# Mutational analysis of a minibinder against ribosomal protein eL18

The target was the archaeal large ribosomal subunit protein eL18.

Target sequence: MKRIRKTDPSLVILIEDLKRESRDGGTAIWRDIARRLEKPKRNWAEVNISRLERYADDGDTIIVPGKVLGAGNLSKKLTVAAYRFSESAREMIEKAGGRNLTIEELVEENPSGSGVRIMR

Starting binder sequence: QKEFEEKALKEAEEAIEYAKKKGLKEFYDYLVKLYKAMKKAKSARSFKYYYRLLKKIIKMLKQQ

Modelled complex:
């Protein structure tokens, strides 16, 4: 039996809100993120800072459907949204001049998802 | 809008107290997070977004 987070209210509400935003805006990105978060946490994305440095462009808005981890060094100024950040990842993003957002905060700022890149 | 926001924030405060009293930590943590987001919202649209989420978690809280 997979571990299911049905009783975690923040995850339930986030998934429902992402699906609603996708329907209302006619865009696939929030539905894609919602479906990824419906999977067991062991299958969620885990993205290290080094991966952001390698693949993101300076000024990008990135969404990670999972956790951002602090391995590596970051010089790029990024807006990064994720379900969770390690403390070191949070600090590195901020020190590079970027922002750490919850997924809810990114949806509030950019409901259409325009220009948002998914990293897994 | 000002009266609506004051009433909404009071609703959040009451829900936070209820979750704390019942020992519902995951509800408490998220309610506090939404309360803070509502207090620092810089526009009516931003406030209403977080309030919509607040109403959803309060509905779930009543089912506990």
């Amino acid at each position: 039996m997979k571990r299911i987070r049905k009783t975690d209210p923040s995850l339930v509400i986030l998934i429902e809100d992402l699906k609603r935003e996708s329907r209302d805006g006619g865009t696939a990105i929030w539905r894609d993120i919602a479906r990824r978060l419906e999977k067991p946490k062991r299958n969620w994305a885990e993205v290290n800072i080094s991966r952001l440095e390698r693949y993101a462009d300076d000024g990008d808005t990135i969404i990670v459907p999972g956790k951002v981890l602090g391995a590596g060094n970051l010089s790029k100024k990024l807006t990064v949204a994720a379900y969770r950040f390690s403390e070191s990842a949070r600090e590195m993003i901020e020190k590079a001049g970027g922002r750490n957002l919850t997924i809810e905060e990114l949806v509030e700022e950019n409901p259409s998802g325009s220009g948002v890149r998914i990293m897994r | 809008q000002k009266e609506f926001e004051e009433k909404a924030l009071k609703e959040a405060e009451e829900a936070i107290e209820y979750a704390k009293k019942k020992g519902l930590k995951e509800f408490y943590d998220y309610l506090v997070k939404l309360y803070k987001a509502m207090k620092k919202a810089k526009s009516a649209r931003s406030f209403k977004y977080y309030y919509r989420l607040l109403k959803k978690i309060i509905k779930m809280l009543k089912q506990q």

All structures and binding outcomes described here were estimated by computation, and none was measured.

## Helix 2 and the exposed polar residues of helix 3

The first design combined Glu26Tyr and Arg52Pro. Binder Glu26, in helix 2, rested on target Pro9, while Arg52, in helix 3, formed salt bridges with target Asp17 and Glu21 and lay against Arg20. Given these mutations, predicted binding dropped sharply, and no reliable complex was obtained. Proline probably disturbed the helix as well as removing the salt bridges, but its effect could not be separated from that of the tyrosine. The starting binder remained the parent sequence.

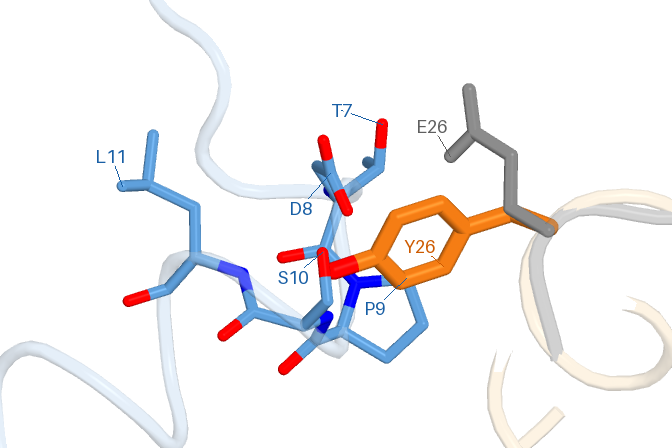
Glu26Tyr is overlaid on the parent pose near target Asp8, Pro9 and Ser10, with the old side chain gray, the new one orange and target residues blue. Dashes in these pictures mark polar contacts in a single prediction; the description keeps to bonds found in a majority of the models.

Tyr49Phe removed a hydroxyl group from helix 3. Binder Tyr49 had hydrogen-bonded to target Asp17 and the backbone of Glu104, and lay against Asp17, Val107 and Glu108. With the mutation applied, binding was predicted to be maintained, and the parent sequence was kept. Phenylalanine contacted target Glu104, Val107 and Glu108 without the hydrogen bonds, suggesting that the ring mattered more than its hydroxyl.

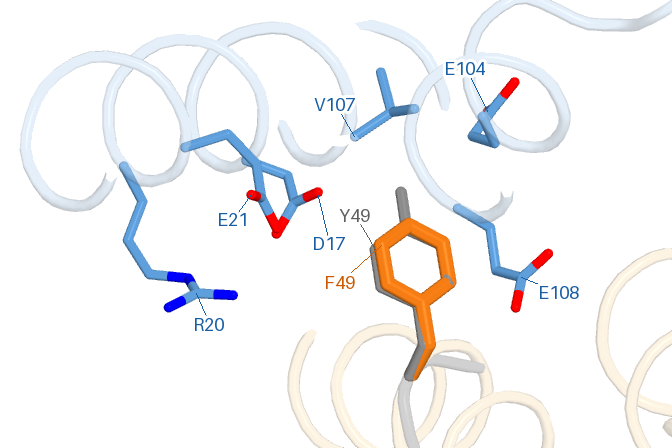
Tyr49Phe is shown with target Asp17, Glu104, Val107 and Glu108.

Lys56Arg replaced a helix 3 lysine that touched target Ile13 and sat near the like charge of Arg20. Recognition of the target was expected to improve with this mutation, and the design became the parent sequence. Arginine retained the Ile13 contact and also reached target Glu16, packing against it and forming a salt bridge. Its longer reach and broad charged head probably accounted for the gain.

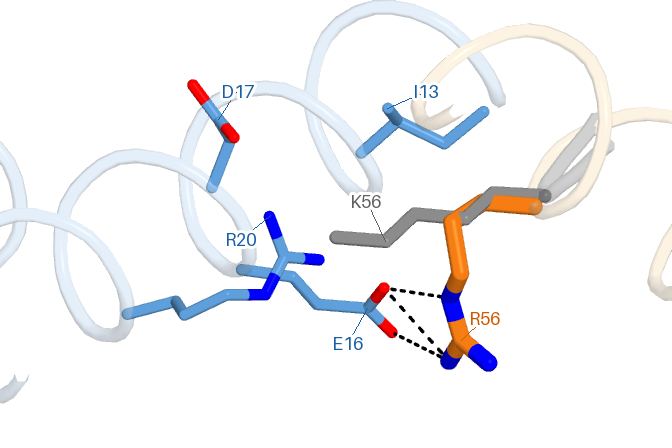
Lys56Arg is shown with target Ile13, Glu16, Asp17 and Arg20.

Glu26Phe altered the binder glutamate that lay on target Pro9, close to the similarly charged Asp8. Carrying this mutation, the binder was predicted to bind far worse than the parent sequence, and it could not be placed with confidence. Any relief of charge repulsion was evidently outweighed, perhaps because a bulky hydrophobic ring suited this polar edge poorly.

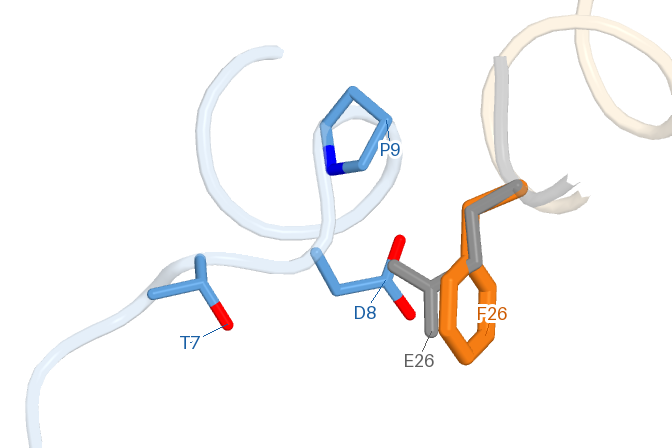
Glu26Phe is overlaid on the parent pose beside target Thr7, Asp8 and Pro9.

The next design paired Ser46Met with Arg56Phe in helix 3. Binder Ser46 had hydrogen-bonded to target Glu108, and Arg56 had contacted target Ile13 and paired with Glu16. Our calculations indicated that the mutations strongly disfavored complex formation. No dependable pose emerged. Each exchanged the polar partner of a glutamate for a hydrophobic group, so either could have been responsible.

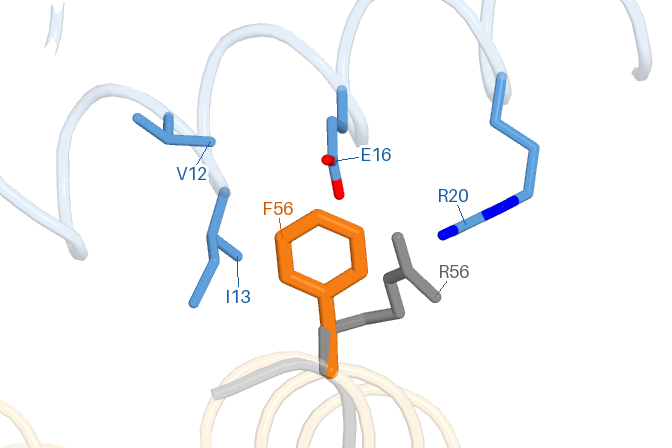
Arg56Phe is overlaid on the parent pose near target Val12, Ile13, Glu16 and Arg20.

## The center and periphery of the binding face

Leu53Trp enlarged a helix 3 residue seated among target Ile13, Asp17 and Glu104. Set against the parent sequence, the variant was far inferior in computed binding. Its placement was uncertain, but the indole was probably too large for a space that leucine already filled.

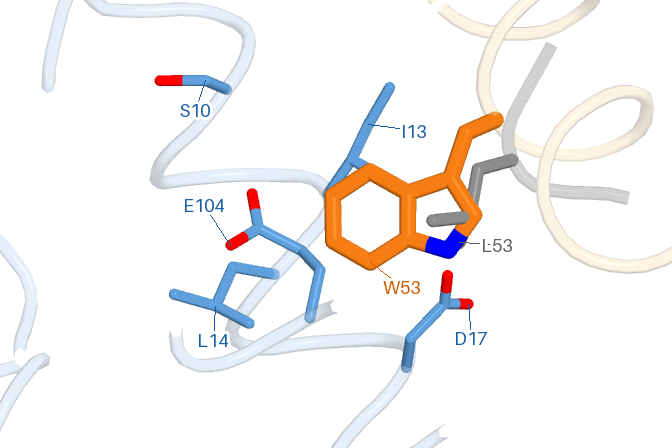
Leu53Trp is shown with target Ser10, Ile13, Leu14, Asp17 and Glu104.

Glu26Phe was then combined with Arg56Lys, changing the binder residues that met target Pro9 and target Ile13 and Glu16, respectively. Predicted binding fell steeply. Phe26 still touched Pro9, while Lys56 kept Ile13 and formed a salt bridge with target Asp17 instead of Glu16. Packing was also lost between binder Tyr49 and Asp17, and between binder Ile57 and Pro9. The result agreed with the earlier single mutations, which had favored glutamate at position 26 and arginine at 56.

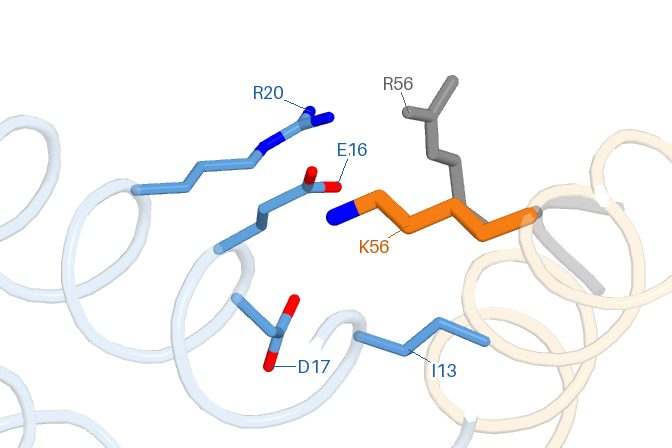
Arg56Lys is shown with target Ile13, Glu16, Asp17 and Arg20.

Lys39Arg changed a helix 2 residue that had no persistent contact with the target. With this mutation applied, modelled binding was essentially preserved, and the parent sequence was retained. Arginine likewise found no lasting partner, as might be expected of a conservative exchange away from the interface.

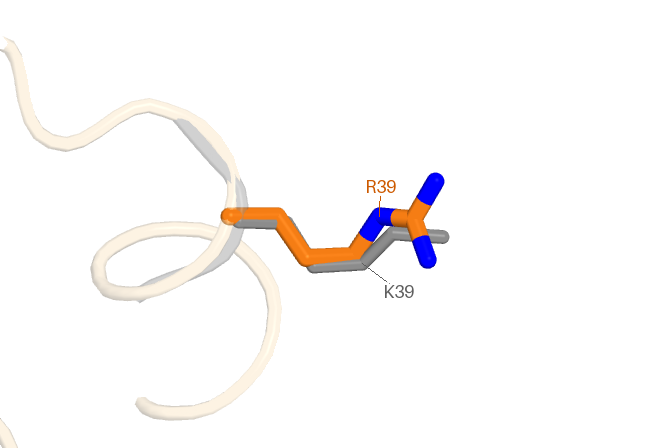
Lys39Arg is shown with no target residue near enough to be drawn.

Tyr49Gly and Arg56Tyr were introduced together. Binder Tyr49 had spanned target Asp17, Glu104, Val107 and Glu108, and Arg56 had engaged target Ile13 and Glu16. Recognition was predicted to deteriorate severely, and no credible binding mode was found. Loss of the ring, loss of the salt bridge and the low helix propensity of glycine may all have contributed.

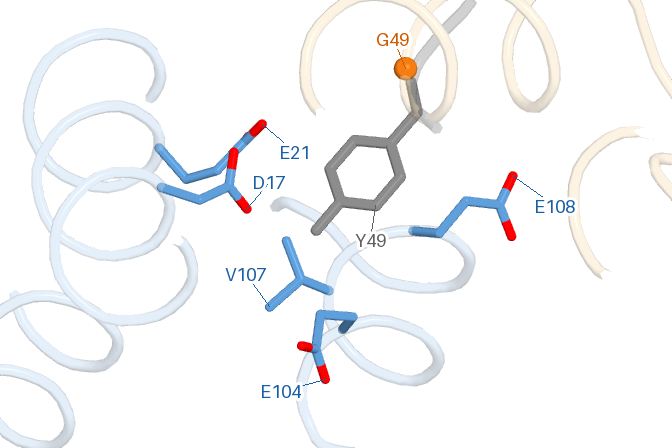
Tyr49Gly is overlaid on the parent pose near target Asp17, Glu104, Val107 and Glu108.

Another design joined Glu26Met, at the contact with target Pro9, to Tyr49Asn, at the ring lying between target Asp17 and Glu108. Carrying both, the binder was computed to bind much more weakly than the parent sequence, with no well-defined pose. Asparagine was probably too small to replace the ring, although the methionine may also have been costly.

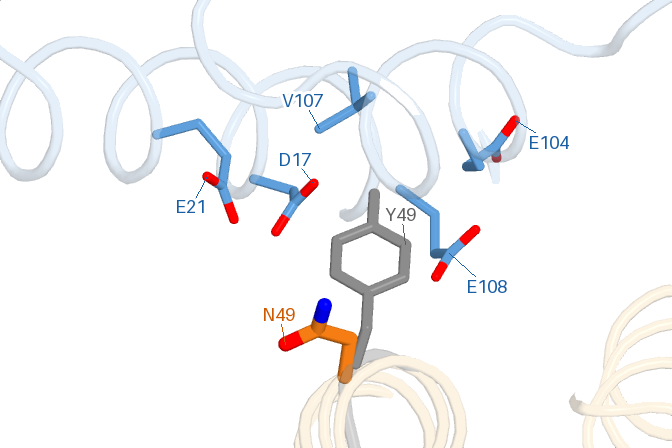
Tyr49Asn is overlaid on the parent pose near target Asp17, Glu104, Val107 and Glu108.

## The surfaces around target Ile13 and Thr102

Tyr30Ser and Lys33Arg both lay in helix 2. Binder Tyr30 had packed against target Ser10 and Ile13 and hydrogen-bonded to Glu104, while Lys33 touched target Thr102. The calculations indicated that this pair greatly disfavored association. The binder shifted, with Ser30 meeting target Pro9 and hydrogen-bonding to the Ser10 backbone, and Arg33 holding no stable contact. Binder Ser46 and Tyr50 lost their respective hydrogen bond and packing with target Glu108, and Tyr49 left target Val107. Tyr30 may therefore have helped to orient the binder, though this design did not isolate it.

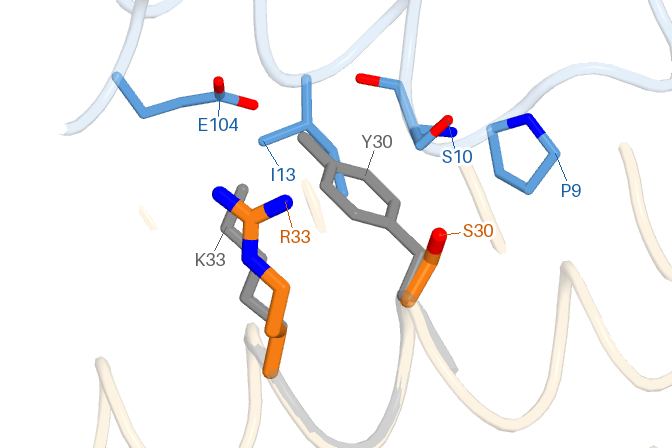
Tyr30Ser and Lys33Arg are shown with the parent binder overlaid on the new pose, near target Pro9, Ser10, Ile13 and Glu104.

Met60Trp replaced a methionine near the end of helix 3 that covered target Pro9, Val12 and Ile13. Compared with the parent sequence, the variant was markedly inferior in predicted binding, and its position on the target was unresolved. A flexible methionine could presumably follow this hydrophobic patch in a way that a large, rigid indole could not.

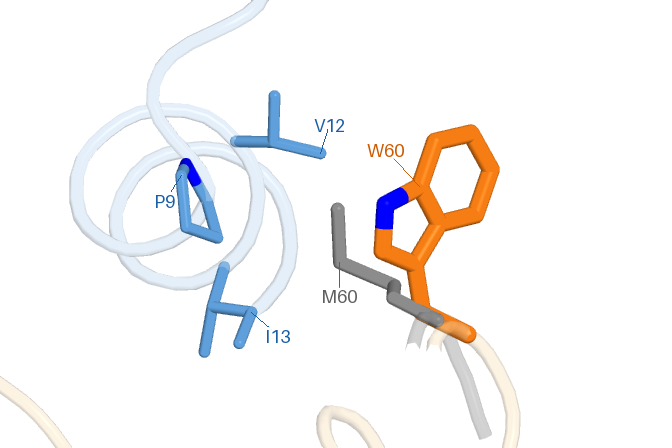
Met60Trp is overlaid on the parent pose beside target Pro9, Val12 and Ile13.

Tyr30Asn changed only the binder tyrosine that linked target Ser10 and Ile13 to Glu104. Given this mutation, computed binding dropped heavily, and no trustworthy complex resulted. Asparagine can form hydrogen bonds, but it probably lacked the length and packing surface to connect these parts of the target, as serine may have earlier.

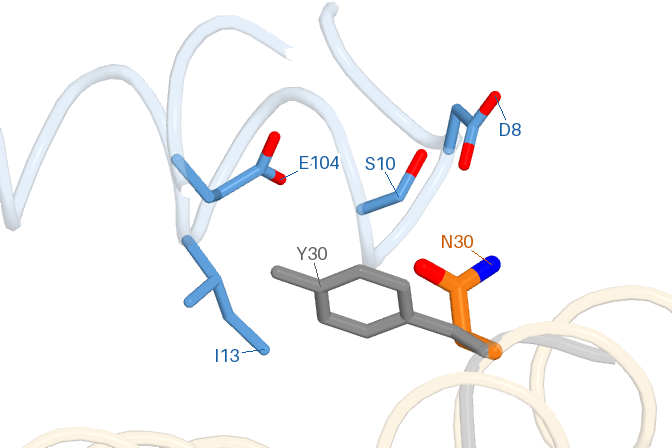
Tyr30Asn is overlaid on the parent pose near target Asp8, Ser10, Ile13 and Glu104.

Lys33Tyr replaced the binder lysine that leaned on target Thr102. With it applied, binding was predicted to be enhanced, and the mutation joined Lys56Arg in the parent sequence. Tyrosine kept the packing against Thr102 and added a hydrogen bond to it. A rigid ring bearing a hydroxyl seemed to suit this small polar residue better than a flexible, charged chain did.

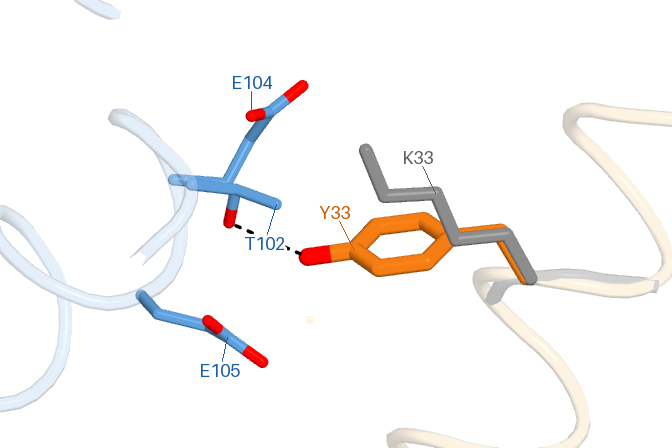
Lys33Tyr is shown with target Thr102, Glu104 and Glu105.

## The acidic patch and the Pro9 rim of the target

Tyr49Arg placed a positive charge where the binder's ring had contacted target Asp17, Glu104, Val107 and Glu108. Recognition was expected to deteriorate with this change. Arg49 formed salt bridges with target Asp17 and Glu21 and kept the Val107 contact and the Glu104 backbone hydrogen bond. Elsewhere, binder Tyr33 gained packing with Glu104 and binder Tyr50 a hydrogen bond to Glu108. However, position 49 no longer packed against Glu108, and binder Arg45 lost its salt bridge and backbone hydrogen bond to that residue. The new charge pairs apparently did not repay these losses.

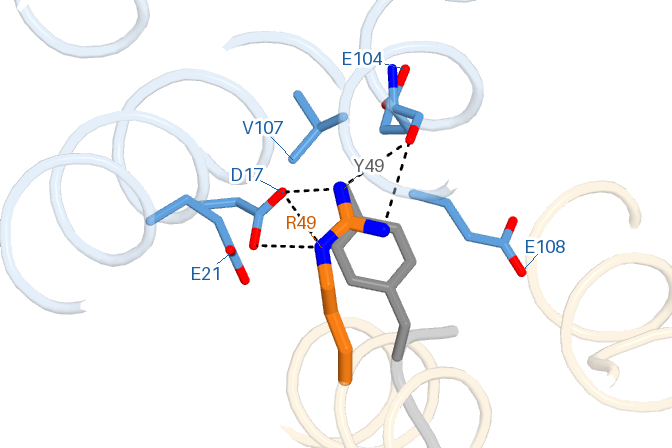
Tyr49Arg is shown with target Asp17, Glu21, Glu104, Val107 and Glu108.

Glu26Asp shortened the binder's acidic side chain beside target Asp8 and Pro9. Carrying it, the binder was predicted to bind like the parent sequence, which was kept. Aspartate still touched Pro9 and remained near Asp8. Together with the phenylalanine result, this suggested that an acidic or otherwise polar character mattered more here than exact length.

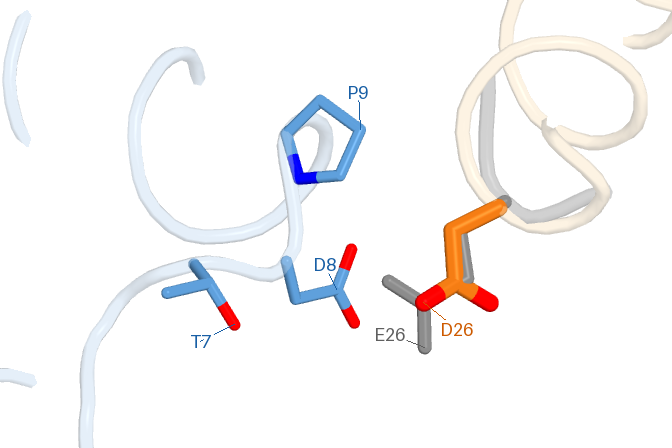
Glu26Asp is shown with target Thr7, Asp8 and Pro9.

Tyr49Ile put a branched aliphatic group in place of the binder ring that reached target Asp17, Glu104, Val107 and Glu108. Our calculations indicated that it strongly disfavored complex formation. Isoleucine touched only Glu108, and binder Arg45 lost its salt bridge to that residue. Since phenylalanine had been tolerated, the site appeared to need the reach and flat face of a ring, and not merely hydrophobicity.

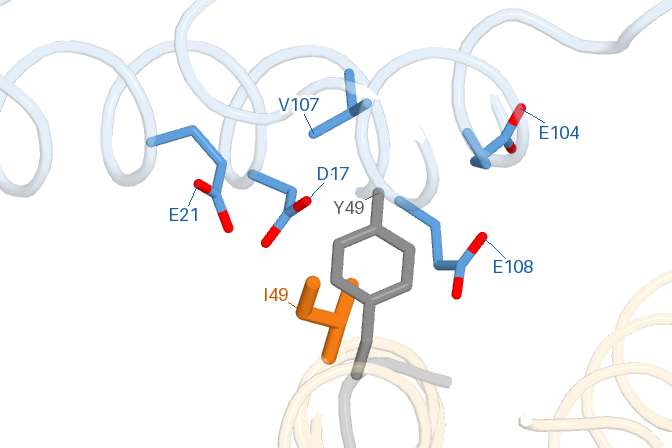
Tyr49Ile is shown with target Asp17, Glu104, Val107 and Glu108.

Phe27Tyr added a hydroxyl to a helix 2 ring that rested on target Pro9. Set against the parent sequence, the variant was nearly indistinguishable in modelled binding and was not carried forward. Tyrosine made the same contact, and its hydroxyl apparently found no partner on the target.

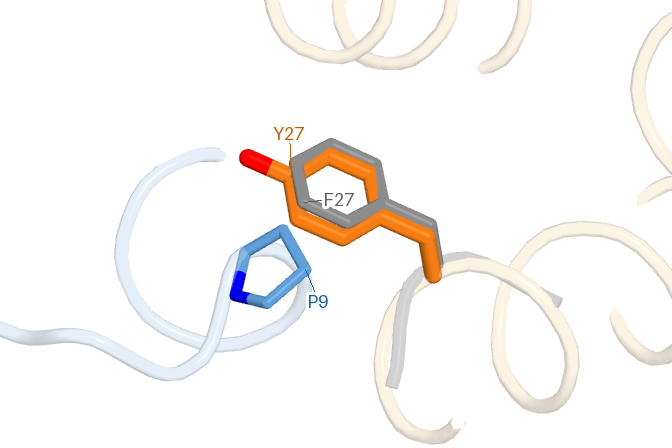
Phe27Tyr is shown with target Pro9.

Tyr50Trp and Ile57Leu were made together in helix 3, where binder Tyr50 had touched target Glu108 and Ile57 had touched target Ile13. Predicted binding rose, and both mutations were retained. Trp50 extended across target Glu104, Glu105 and Glu108, and Leu57 reached target Pro9 as well as Ile13. Binder Ser46 and Tyr49 lost their packing against Glu108 and Asp17, respectively, but kept their hydrogen bonds. Broader surface coverage probably explained the gain, although neither mutation could be credited alone.

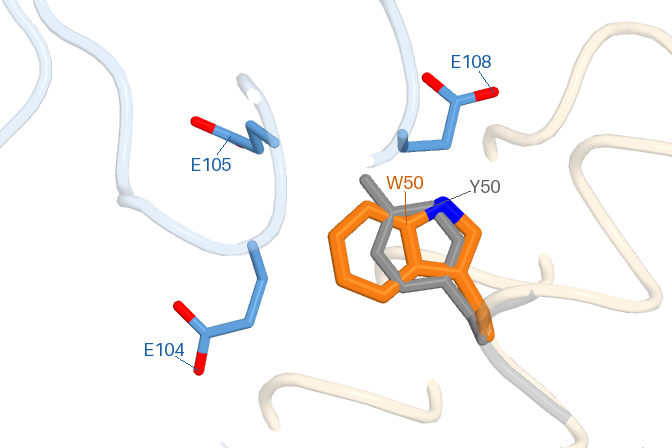
Tyr50Trp is shown with target Glu104, Glu105 and Glu108.

## The interface as a whole

The best design carried Lys33Tyr, Tyr50Trp, Lys56Arg and Ile57Leu. It was predicted to bind far better than the starting binder, and its interface was modelled with confidence.

Final binder sequence: QKEFEEKALKEAEEAIEYAKKKGLKEFYDYLVYLYKAMKKAKSARSFKYWYRLLKRLIKMLKQQ

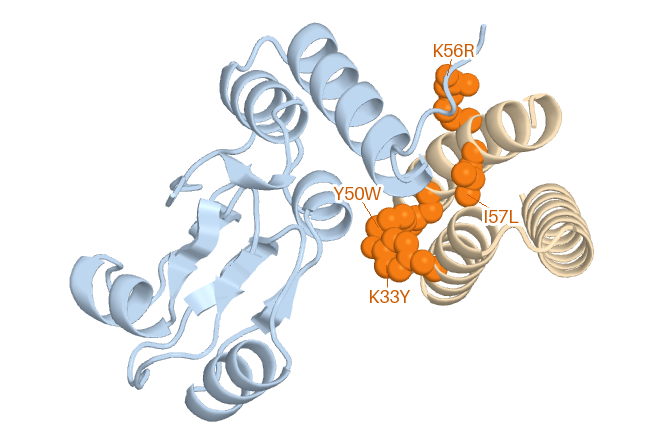
The final complex is shown with the target pale blue, the binder pale orange and the side chains that differ from the start as orange spheres.

The predictions favored a binder that covered target Pro9, Val12 and Ile13 with medium-sized aliphatic side chains, here Leu53, Leu57 and Met60. Aromatic residues were favored toward the target surface from Thr102 to Glu108: tyrosine at binder positions 30 and 33, tyrosine or phenylalanine at 49, and tryptophan at 50, the last tested only alongside Leu57. Polar contacts bordered this packing. Arginine was preferred to lysine at binder position 56, where it paired with target Glu16. Binder Arg52 met target Asp17 and Glu21, and binder Ser46 met target Glu108, although neither was mutated alone. Beside target Pro9, binder position 26 accepted either acidic residue and position 27 either phenylalanine or tyrosine.

The predictions disfavored tryptophan at binder positions 53 and 60, phenylalanine at 26, a short side chain at 30, and loss of the ring at 49, even in exchange for new salt bridges.